# Notebook: a 94-residue minibinder against a putative peptidoglycan binding domain protein

The target was a putative peptidoglycan binding domain-containing protein from Geobacteraceae, possibly one domain of it. Structures and binding effects alike came from a structure prediction model; they are reasonable guesses, not measurements.

Target sequence: MGALTDSVGKNGANLKQDVMRVQRLLKTAGLDPGPDDGLCGNETIRAIKDFQSRFSANPNGLIEAEGPTWRKLAEVQQRSLGE

Starting design: SNKKEYIKILKKILKRLNKFPKVAEKLYPYLSDDKKHLYFQGKGLKRVIEKALKINSEEVLAFAMEVVIDNAEPIKKIFKLKKKLTKKYPKVLN

The starting minibinder was modelled with helices 2 and 3 against the target's N-terminal stretch. From helix 2, His37 rested on target Asn14, Phe40 on target Asn11 and Leu45 on target Leu15. Gln41 hydrogen-bonded to the backbone of target Asn14, and Arg47 formed a salt bridge with target Asp6. From helix 3, Phe63 covered target Met1 and Thr5, Val67 met target Leu15, and Asp70 lay against target Gln17. Asn71 touched target Leu15 and hydrogen-bonded to the backbone of target Lys16.

## 1. Arg47Tyr, Phe63Val, Asp70Ser, Asn71Ser

This mutant combined Arg47Tyr in helix 2 with Phe63Val, Asp70Ser and Asn71Ser in helix 3. Together the replacements were predicted to be very harmful, so the starting design stayed the running best. Arg47 had paired with target Asp6, and the three helix 3 residues had covered target Met1, Thr5, Leu15, Lys16 and Gln17. The model found no placement it could trust for the mutant. Tyrosine has no positive charge to offer Asp6, which probably contributed, though the four changes cannot be separated.

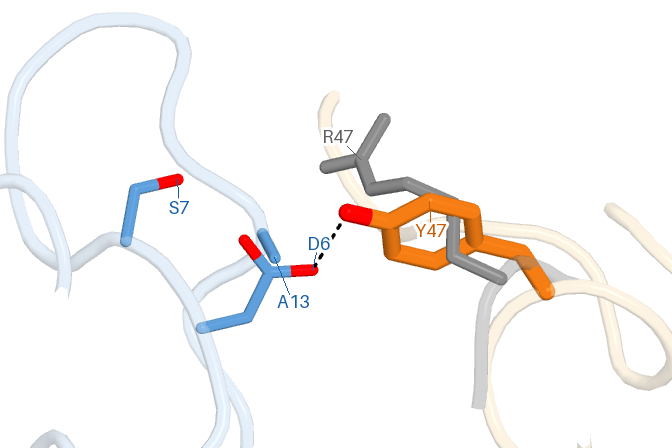
Arg47Tyr in close-up, with the old side chain gray, the new one orange and target residues Asp6, Ser7 and Ala13 blue. The close-ups each come from a single predicted structure, whose polar contacts are dashed; only those that persist from model to model count as bonds in the text.

## 2. Gln41Tyr, Phe63Tyr, Asp70Tyr, Asn71Asp

Here Gln41Tyr in helix 2 joined Phe63Tyr, Asp70Tyr and Asn71Asp in helix 3. Predicted binding was strongly reduced, and the starting design was kept. Gln41 and Asn71 had each hydrogen-bonded to the target's backbone, at Asn14 and Lys16 respectively; Phe63 had covered target Met1 and Thr5, and Asp70 had touched target Gln17. No reliable new contacts could be read. Asn71Asp swapped a neutral side chain for a negative one, a plausible but unproven part of the loss.

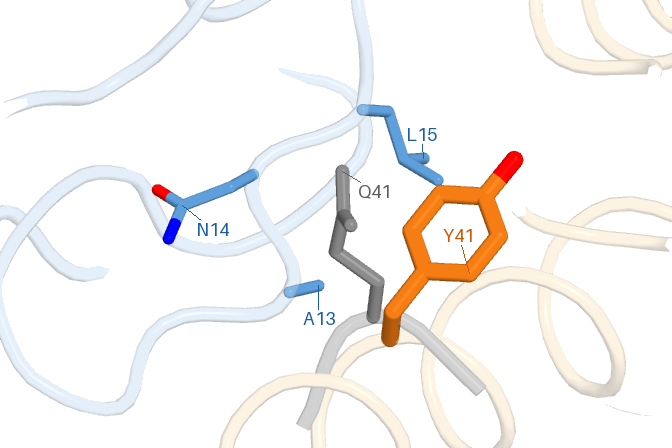
Close-up of Gln41Tyr with target residues Ala13, Asn14 and Leu15.

## 3. Phe40Met, Leu45Phe, Asp70Ala

The next mutant carried Phe40Met and Leu45Phe in helix 2, plus Asp70Ala in helix 3. It was predicted to be far worse than the starting design, which remained the running best. The original side chains had lain against target Asn11, Leu15 and Gln17, in that order. With the new ones, the predicted complex was too uncertain to interpret. Alanine's small side chain may have left less surface against Gln17, but the other two replacements could equally be to blame.

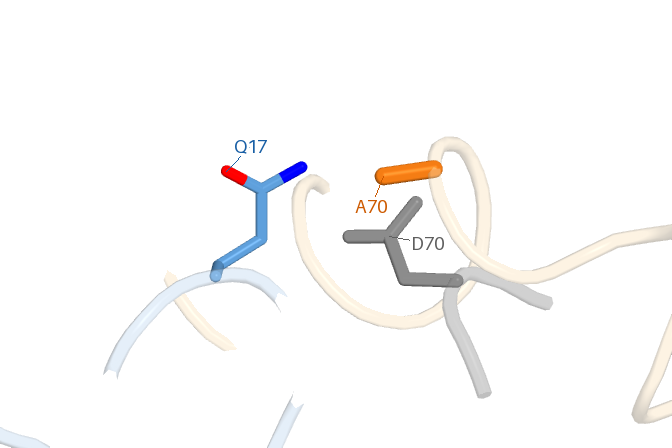
Close-up of Asp70Ala with target residue Gln17.

## 4. Gln41Asp, Phe63Val, Asp70Ser, Asn71Leu

This mutant held Gln41Asp in helix 2 and Phe63Val, Asp70Ser and Asn71Leu in helix 3. The set was predicted to be severely harmful and was not carried forward. Gln41 and Asn71 had supplied hydrogen bonds to the backbone of target Asn14 and Lys16, while Phe63 and Asp70 had covered target Met1, Thr5 and Gln17. The mutant gave no dependable interface. Leucine's side chain cannot hydrogen-bond, so Asn71Leu probably gave up the link to Lys16 even though it suits greasy Leu15.

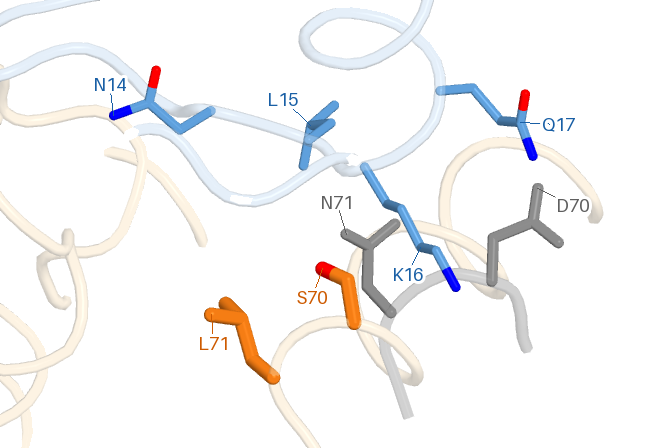
Close-up of Asn71Leu and Asp70Ser, laid onto the earlier design's pose, with target residues Asn14, Leu15, Lys16 and Gln17.

## 5. Leu45Ala, Val48Phe, Phe63Glu, Val67Pro

Two replacements fell in helix 2, Leu45Ala and Val48Phe, and two in helix 3, Phe63Glu and Val67Pro. Predicted binding dropped sharply; the starting design stood. Leu45 and Val67 had both rested on target Leu15, Val48 had lightly met target Thr5 and Leu15, and Phe63 had covered target Met1 and Thr5. The model could not place the mutant with confidence. Proline commonly disrupts helices, so Val67Pro may have disturbed helix 3 itself.

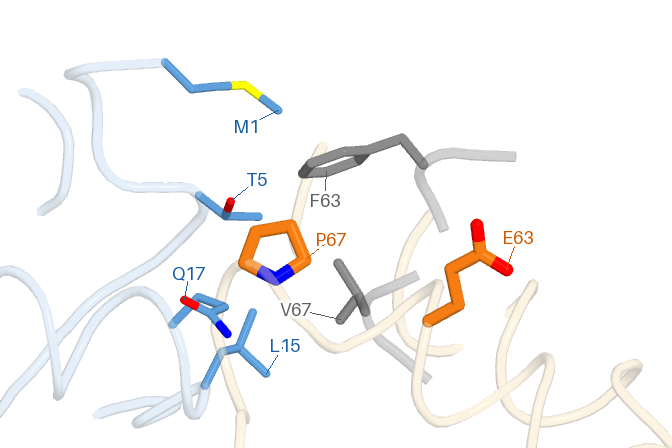
Close-up of Phe63Glu and Val67Pro, laid onto the earlier design's pose, with target residues Met1, Thr5, Leu15 and Gln17.

## 6. Phe40Tyr, Arg47Asn, Val67Thr, Asp70Ser

In this mutant, helix 2 received Phe40Tyr and Arg47Asn, and helix 3 received Val67Thr and Asp70Ser. The combination was predicted to be highly unfavorable, leaving the running best unchanged. The replaced residues had met target Asn11, Asp6, Leu15 and Gln17 respectively. None of those contacts could be confirmed afterwards. Asparagine is neutral, so the likely loss of the charge pairing with Asp6 is one reasonable explanation among several.

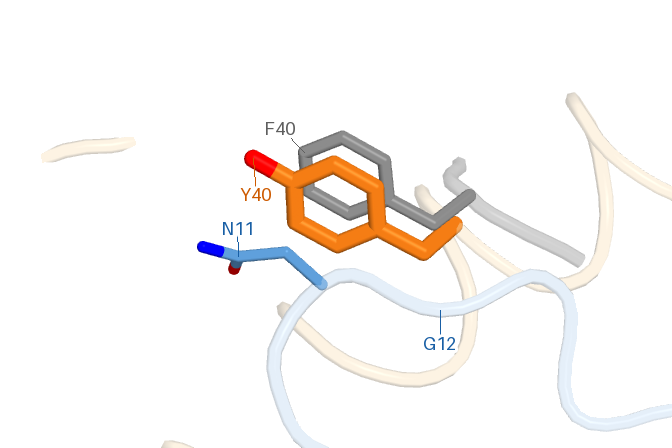
Close-up of Phe40Tyr with target residues Asn11 and Gly12.

## 7. Asp33Glu, Phe40Tyr, Asp70Leu

The replacements were Asp33Glu and Phe40Tyr in helix 2 and Asp70Leu in helix 3. Predicted binding was plainly improved, and this mutant became the running best. Residue 33 had no steady target contact before or after. Tyr40 kept its place against target Asn11, whereas Leu70 touched target Lys16 and Gln17 only lightly, and Phe63 lost Met1 while keeping Thr5. Tyrosine retains an aromatic ring and adds a polar hydroxyl, which may suit Asn11, but the listed contacts do not explain the gain.

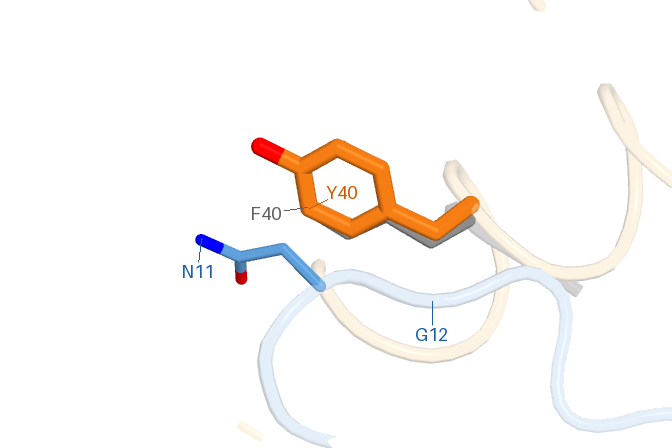
Close-up of Phe40Tyr with target residues Asn11 and Gly12.

## 8. Tyr40His, Leu45Ile, Arg47Asn, Asn71Trp

Starting from the new running best, this mutant took Tyr40His, Leu45Ile and Arg47Asn in helix 2 and Asn71Trp in helix 3. It was predicted to be far worse and was set aside. Tyr40 had lain on target Asn11, Leu45 on target Leu15, and Arg47 had bridged to target Asp6; Asn71 had touched Leu15 and bonded to the Lys16 backbone. No trustworthy replacement contacts emerged. Tryptophan is much larger than asparagine and may not have fitted, though Arg47Asn also removed a charge.

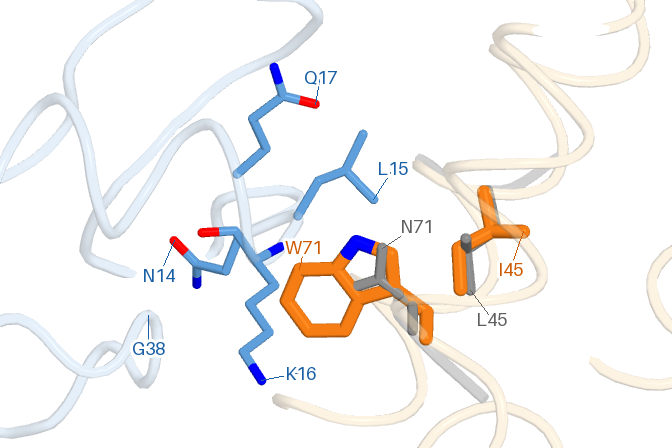
Close-up of Asn71Trp and Leu45Ile, laid onto the earlier design's pose, with target residues Asn14, Leu15, Lys16, Gln17 and Gly38.

## 9. Leu45Phe, Arg47Glu, Val48Leu

All three replacements sat in helix 2: Leu45Phe, Arg47Glu and Val48Leu. They were jointly predicted to be very harmful, and the running best held. Leu45 had rested on target Leu15, Val48 had lightly met target Thr5 and Leu15, and Arg47 had paired with target Asp6. The model lost a confident arrangement. Glutamate would bring a second negative charge towards Asp6, so repulsion is a likely contributor.

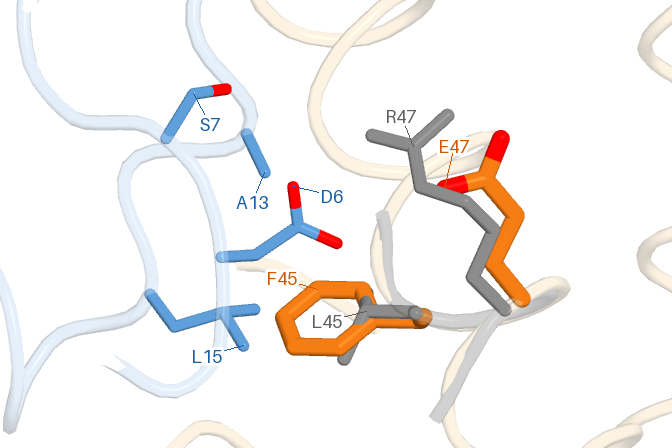
Close-up of Arg47Glu and Leu45Phe, laid onto the earlier design's pose, with target residues Asp6, Ser7, Ala13 and Leu15.

## 10. Arg47Lys, Phe63Asp, Leu70Phe, Asn71Lys

This mutant paired Arg47Lys in helix 2 with Phe63Asp, Leu70Phe and Asn71Lys in helix 3. Predicted binding was greatly reduced, and nothing was carried forward. Arg47 had bridged to target Asp6, Phe63 had covered target Thr5, Leu70 had lightly touched target Lys16 and Gln17, and Asn71 had met Leu15 and the Lys16 backbone. Their successors could not be placed reliably. Lysine preserved the positive charge at 47, so the charged side chains at 63 and 71 may have mattered more.

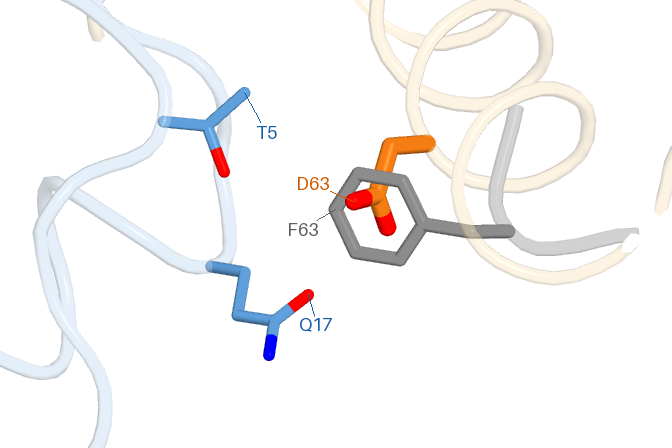
Close-up of Phe63Asp, laid onto the earlier design's pose, with target residues Thr5 and Gln17.

## 11. Tyr40Phe, Leu45Ala, Arg47Gln

Helix 2 took every change here: Tyr40Phe, Leu45Ala and Arg47Gln. The mutant was predicted to bind much less well, so the running best did not move. The three residues had met target Asn11, Leu15 and Asp6 in turn, and no firm contacts could be assigned to the new ones. Tyr40Phe restored a residue already present in the starting design, so the loss of Leu45's bulk or Arg47's charge seems the likelier cause.

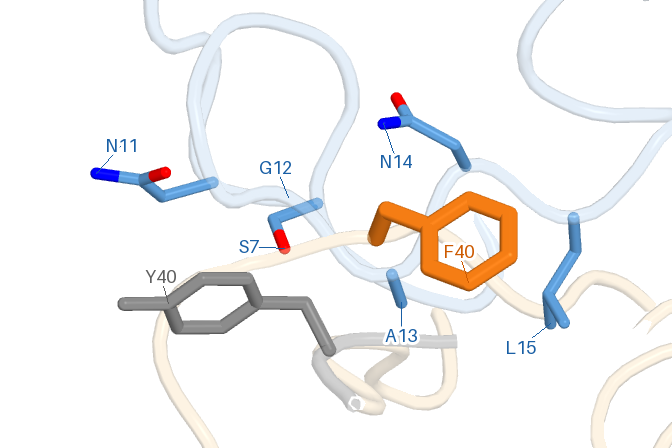
Close-up of Tyr40Phe, laid onto the earlier design's pose, with target residues Ser7, Asn11, Gly12, Ala13, Asn14 and Leu15.

## 12. Pro21Ile, Lys46Gln, Lys82Asp, Asn94Gln

The changes were Pro21Ile in helix 1, Lys46Gln in helix 2, Lys82Asp in helix 3 and Asn94Gln in a loop. Predicted binding was again plainly improved, making this mutant the running best. None of the four residues had a steady target contact before or after. Elsewhere, the unchanged Leu70 settled more firmly against target Gln17. Any benefit was therefore presumably indirect, and the contacts do not show which replacement produced it.

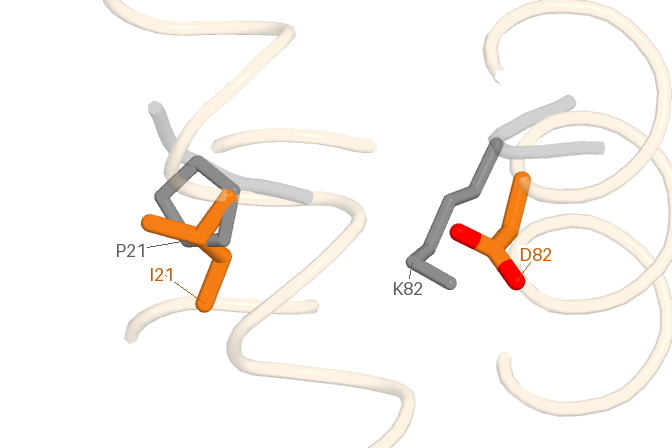
Close-up of Pro21Ile and Lys82Asp, with no target residue close enough to be drawn.

## 13. Gln41Leu, Arg47Thr, Phe63Tyr, Val67Leu

This mutant brought Gln41Leu and Arg47Thr to helix 2, and Phe63Tyr and Val67Leu to helix 3. It was predicted to be far inferior, and the running best was retained. Gln41 had by then made only light contact with target Gly12, Ala13 and Asn14; Arg47 had paired with target Asp6, Phe63 had covered Thr5, and Val67 had met Leu15. The new interface was unresolved. Threonine carries no charge, so the probable loss of the Asp6 pairing is a sensible partial reason.

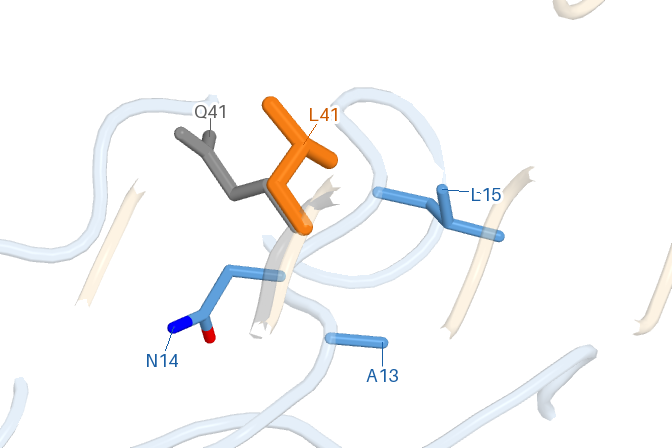
Close-up of Gln41Leu, laid onto the earlier design's pose, with target residues Ala13, Asn14 and Leu15.

## 14. Gly44Arg, Arg47Gln, Phe63Leu, Leu70Ala

Gly44Arg and Arg47Gln changed helix 2, while Phe63Leu and Leu70Ala changed helix 3. The set was predicted to be strongly detrimental and was dropped. Gly44 had sat lightly beside target Asp6, Ala13 and Leu15; the others had met target Asp6, Thr5 and Gln17 respectively. No convincing pose replaced that arrangement. Arginine is far bulkier than glycine, so crowding at 44 is possible, alongside the lost charge at 47.

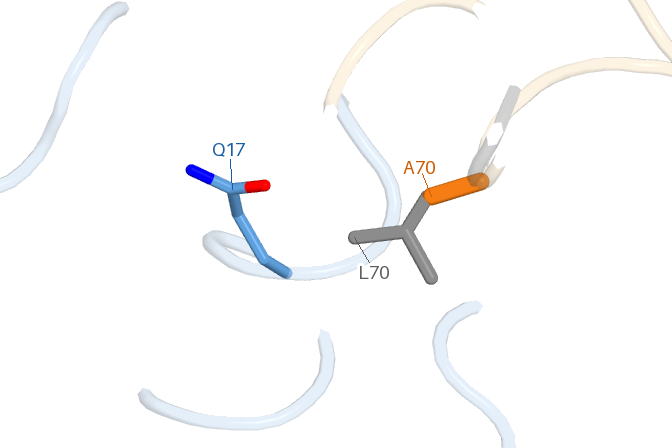
Close-up of Leu70Ala, laid onto the earlier design's pose, with target residue Gln17.

## 15. Tyr40Trp, Gln41His, Arg47Lys, Leu70Arg

Helix 2 carried Tyr40Trp, Gln41His and Arg47Lys, and helix 3 carried Leu70Arg. Predicted binding fell heavily; the running best stayed in place. Tyr40 had rested on target Asn11, Gln41 had lightly met Gly12, Ala13 and Asn14, Arg47 had paired with Asp6, and Leu70 had covered Gln17. These contacts could not be recovered with confidence. Lysine kept the charge at 47, so the larger ring at 40 or the new charge at 70 may have contributed.

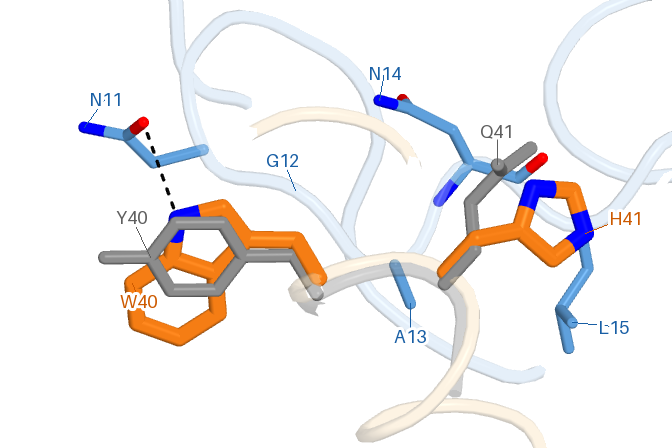
Close-up of Tyr40Trp and Gln41His with target residues Asn11, Gly12, Ala13, Asn14 and Leu15.

## 16. Tyr40Phe, Gly44Asp, Leu45Arg

Three helix 2 replacements were combined: Tyr40Phe, Gly44Asp and Leu45Arg. They were predicted to be very harmful together, and the running best was unaffected. Tyr40 had lain on target Asn11, Gly44 had lightly neighbored Asp6, Ala13 and Leu15, and Leu45 had covered Leu15. The model offered no secure alternative. Putting charged arginine in place of greasy leucine beside Leu15 was probably costly, as was adding a negative charge near Asp6.

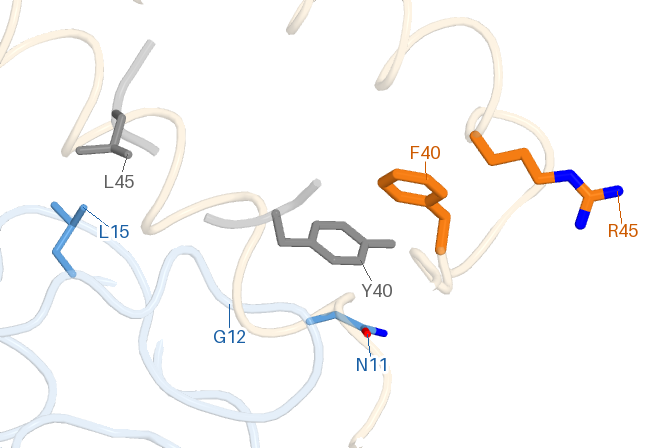
Close-up of Tyr40Phe and Leu45Arg, laid onto the earlier design's pose, with target residues Asn11, Gly12 and Leu15.

## 17. Tyr40Asp, Leu45Tyr, Arg47Lys, Leu70Val

This mutant joined Tyr40Asp, Leu45Tyr and Arg47Lys in helix 2 to Leu70Val in helix 3. It was predicted to be much worse, so the running best was kept. The original residues had met target Asn11, Leu15, Asp6 and Gln17 in turn, and their replacements had no dependable placement. Aspartate removed the aromatic ring at 40, a likely weakness, although the changes at 45, 47 and 70 remain possible causes.

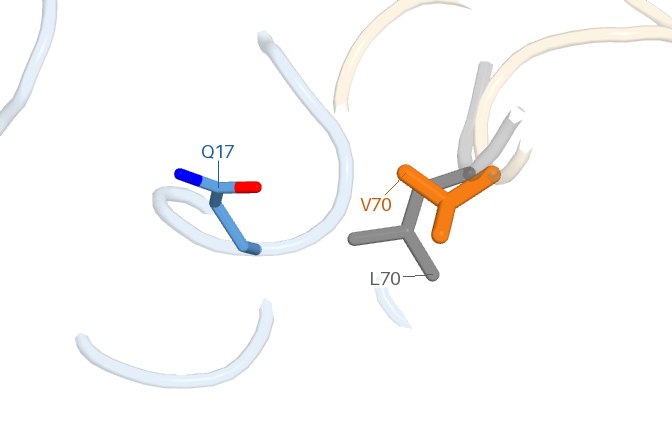
Close-up of Leu70Val, laid onto the earlier design's pose, with target residue Gln17.

## The overall best

Mutant 12 finished as the best design, with predicted binding far better than the starting design's and a confidently modelled interface. It combined its own four replacements with Asp33Glu, Phe40Tyr and Asp70Leu from mutant 7.

Final design: SNKKEYIKILKKILKRLNKFIKVAEKLYPYLSEDKKHLYYQGKGLQRVIEKALKINSEEVLAFAMEVVILNAEPIKKIFKLDKKLTKKYPKVLQ

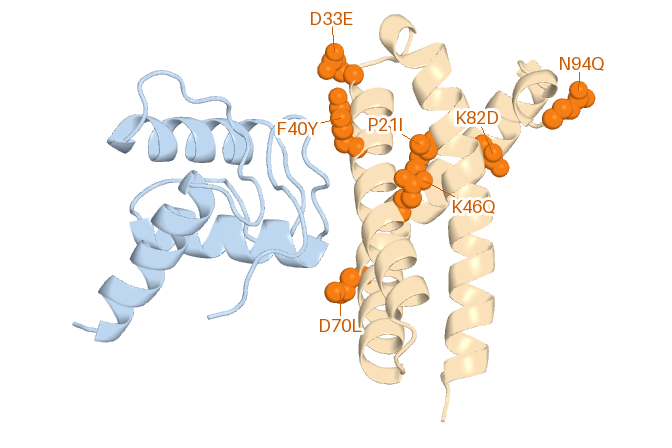
The whole final complex, with the target pale blue, the binder pale orange and the side chains that differ from the start shown as orange spheres.

## What this target wants from a binder

The predictions favored a two-helix surface. In helix 2, the best design placed aromatic Tyr40 on target Asn11, greasy Leu45 on Leu15 and positive Arg47 opposite Asp6. In helix 3, it set Phe63 on Thr5, Val67 on Leu15 and Leu70 on Gln17, while Asn71 both touched Leu15 and hydrogen-bonded to the Lys16 backbone.

The safest course is to keep Leu45, Arg47, Phe63, Val67 and Asn71, since every mutant that altered any of them was predicted to be far worse. Even lysine at 47 appeared only in failing combinations, so positive charge alone may not be enough there. The same caution covers Gln41, Gly44 and Val48, whose contacts in the best design were light or absent. At position 40, phenylalanine served the starting design and tyrosine the best one, but Tyr40 also appeared in a failing mutant. At 70, leucine was the only replacement found in an improved design; smaller, charged and aromatic alternatives all appeared in poor ones.

What to avoid, on this evidence, is negative charge near Asp6, charged side chains against Leu15, and several simultaneous changes to the contact surface. Replacements away from the interface can still help, as mutant 12 suggested. Because every mutant combined several replacements, these remain leanings for each position, and single replacements would be needed to separate their effects.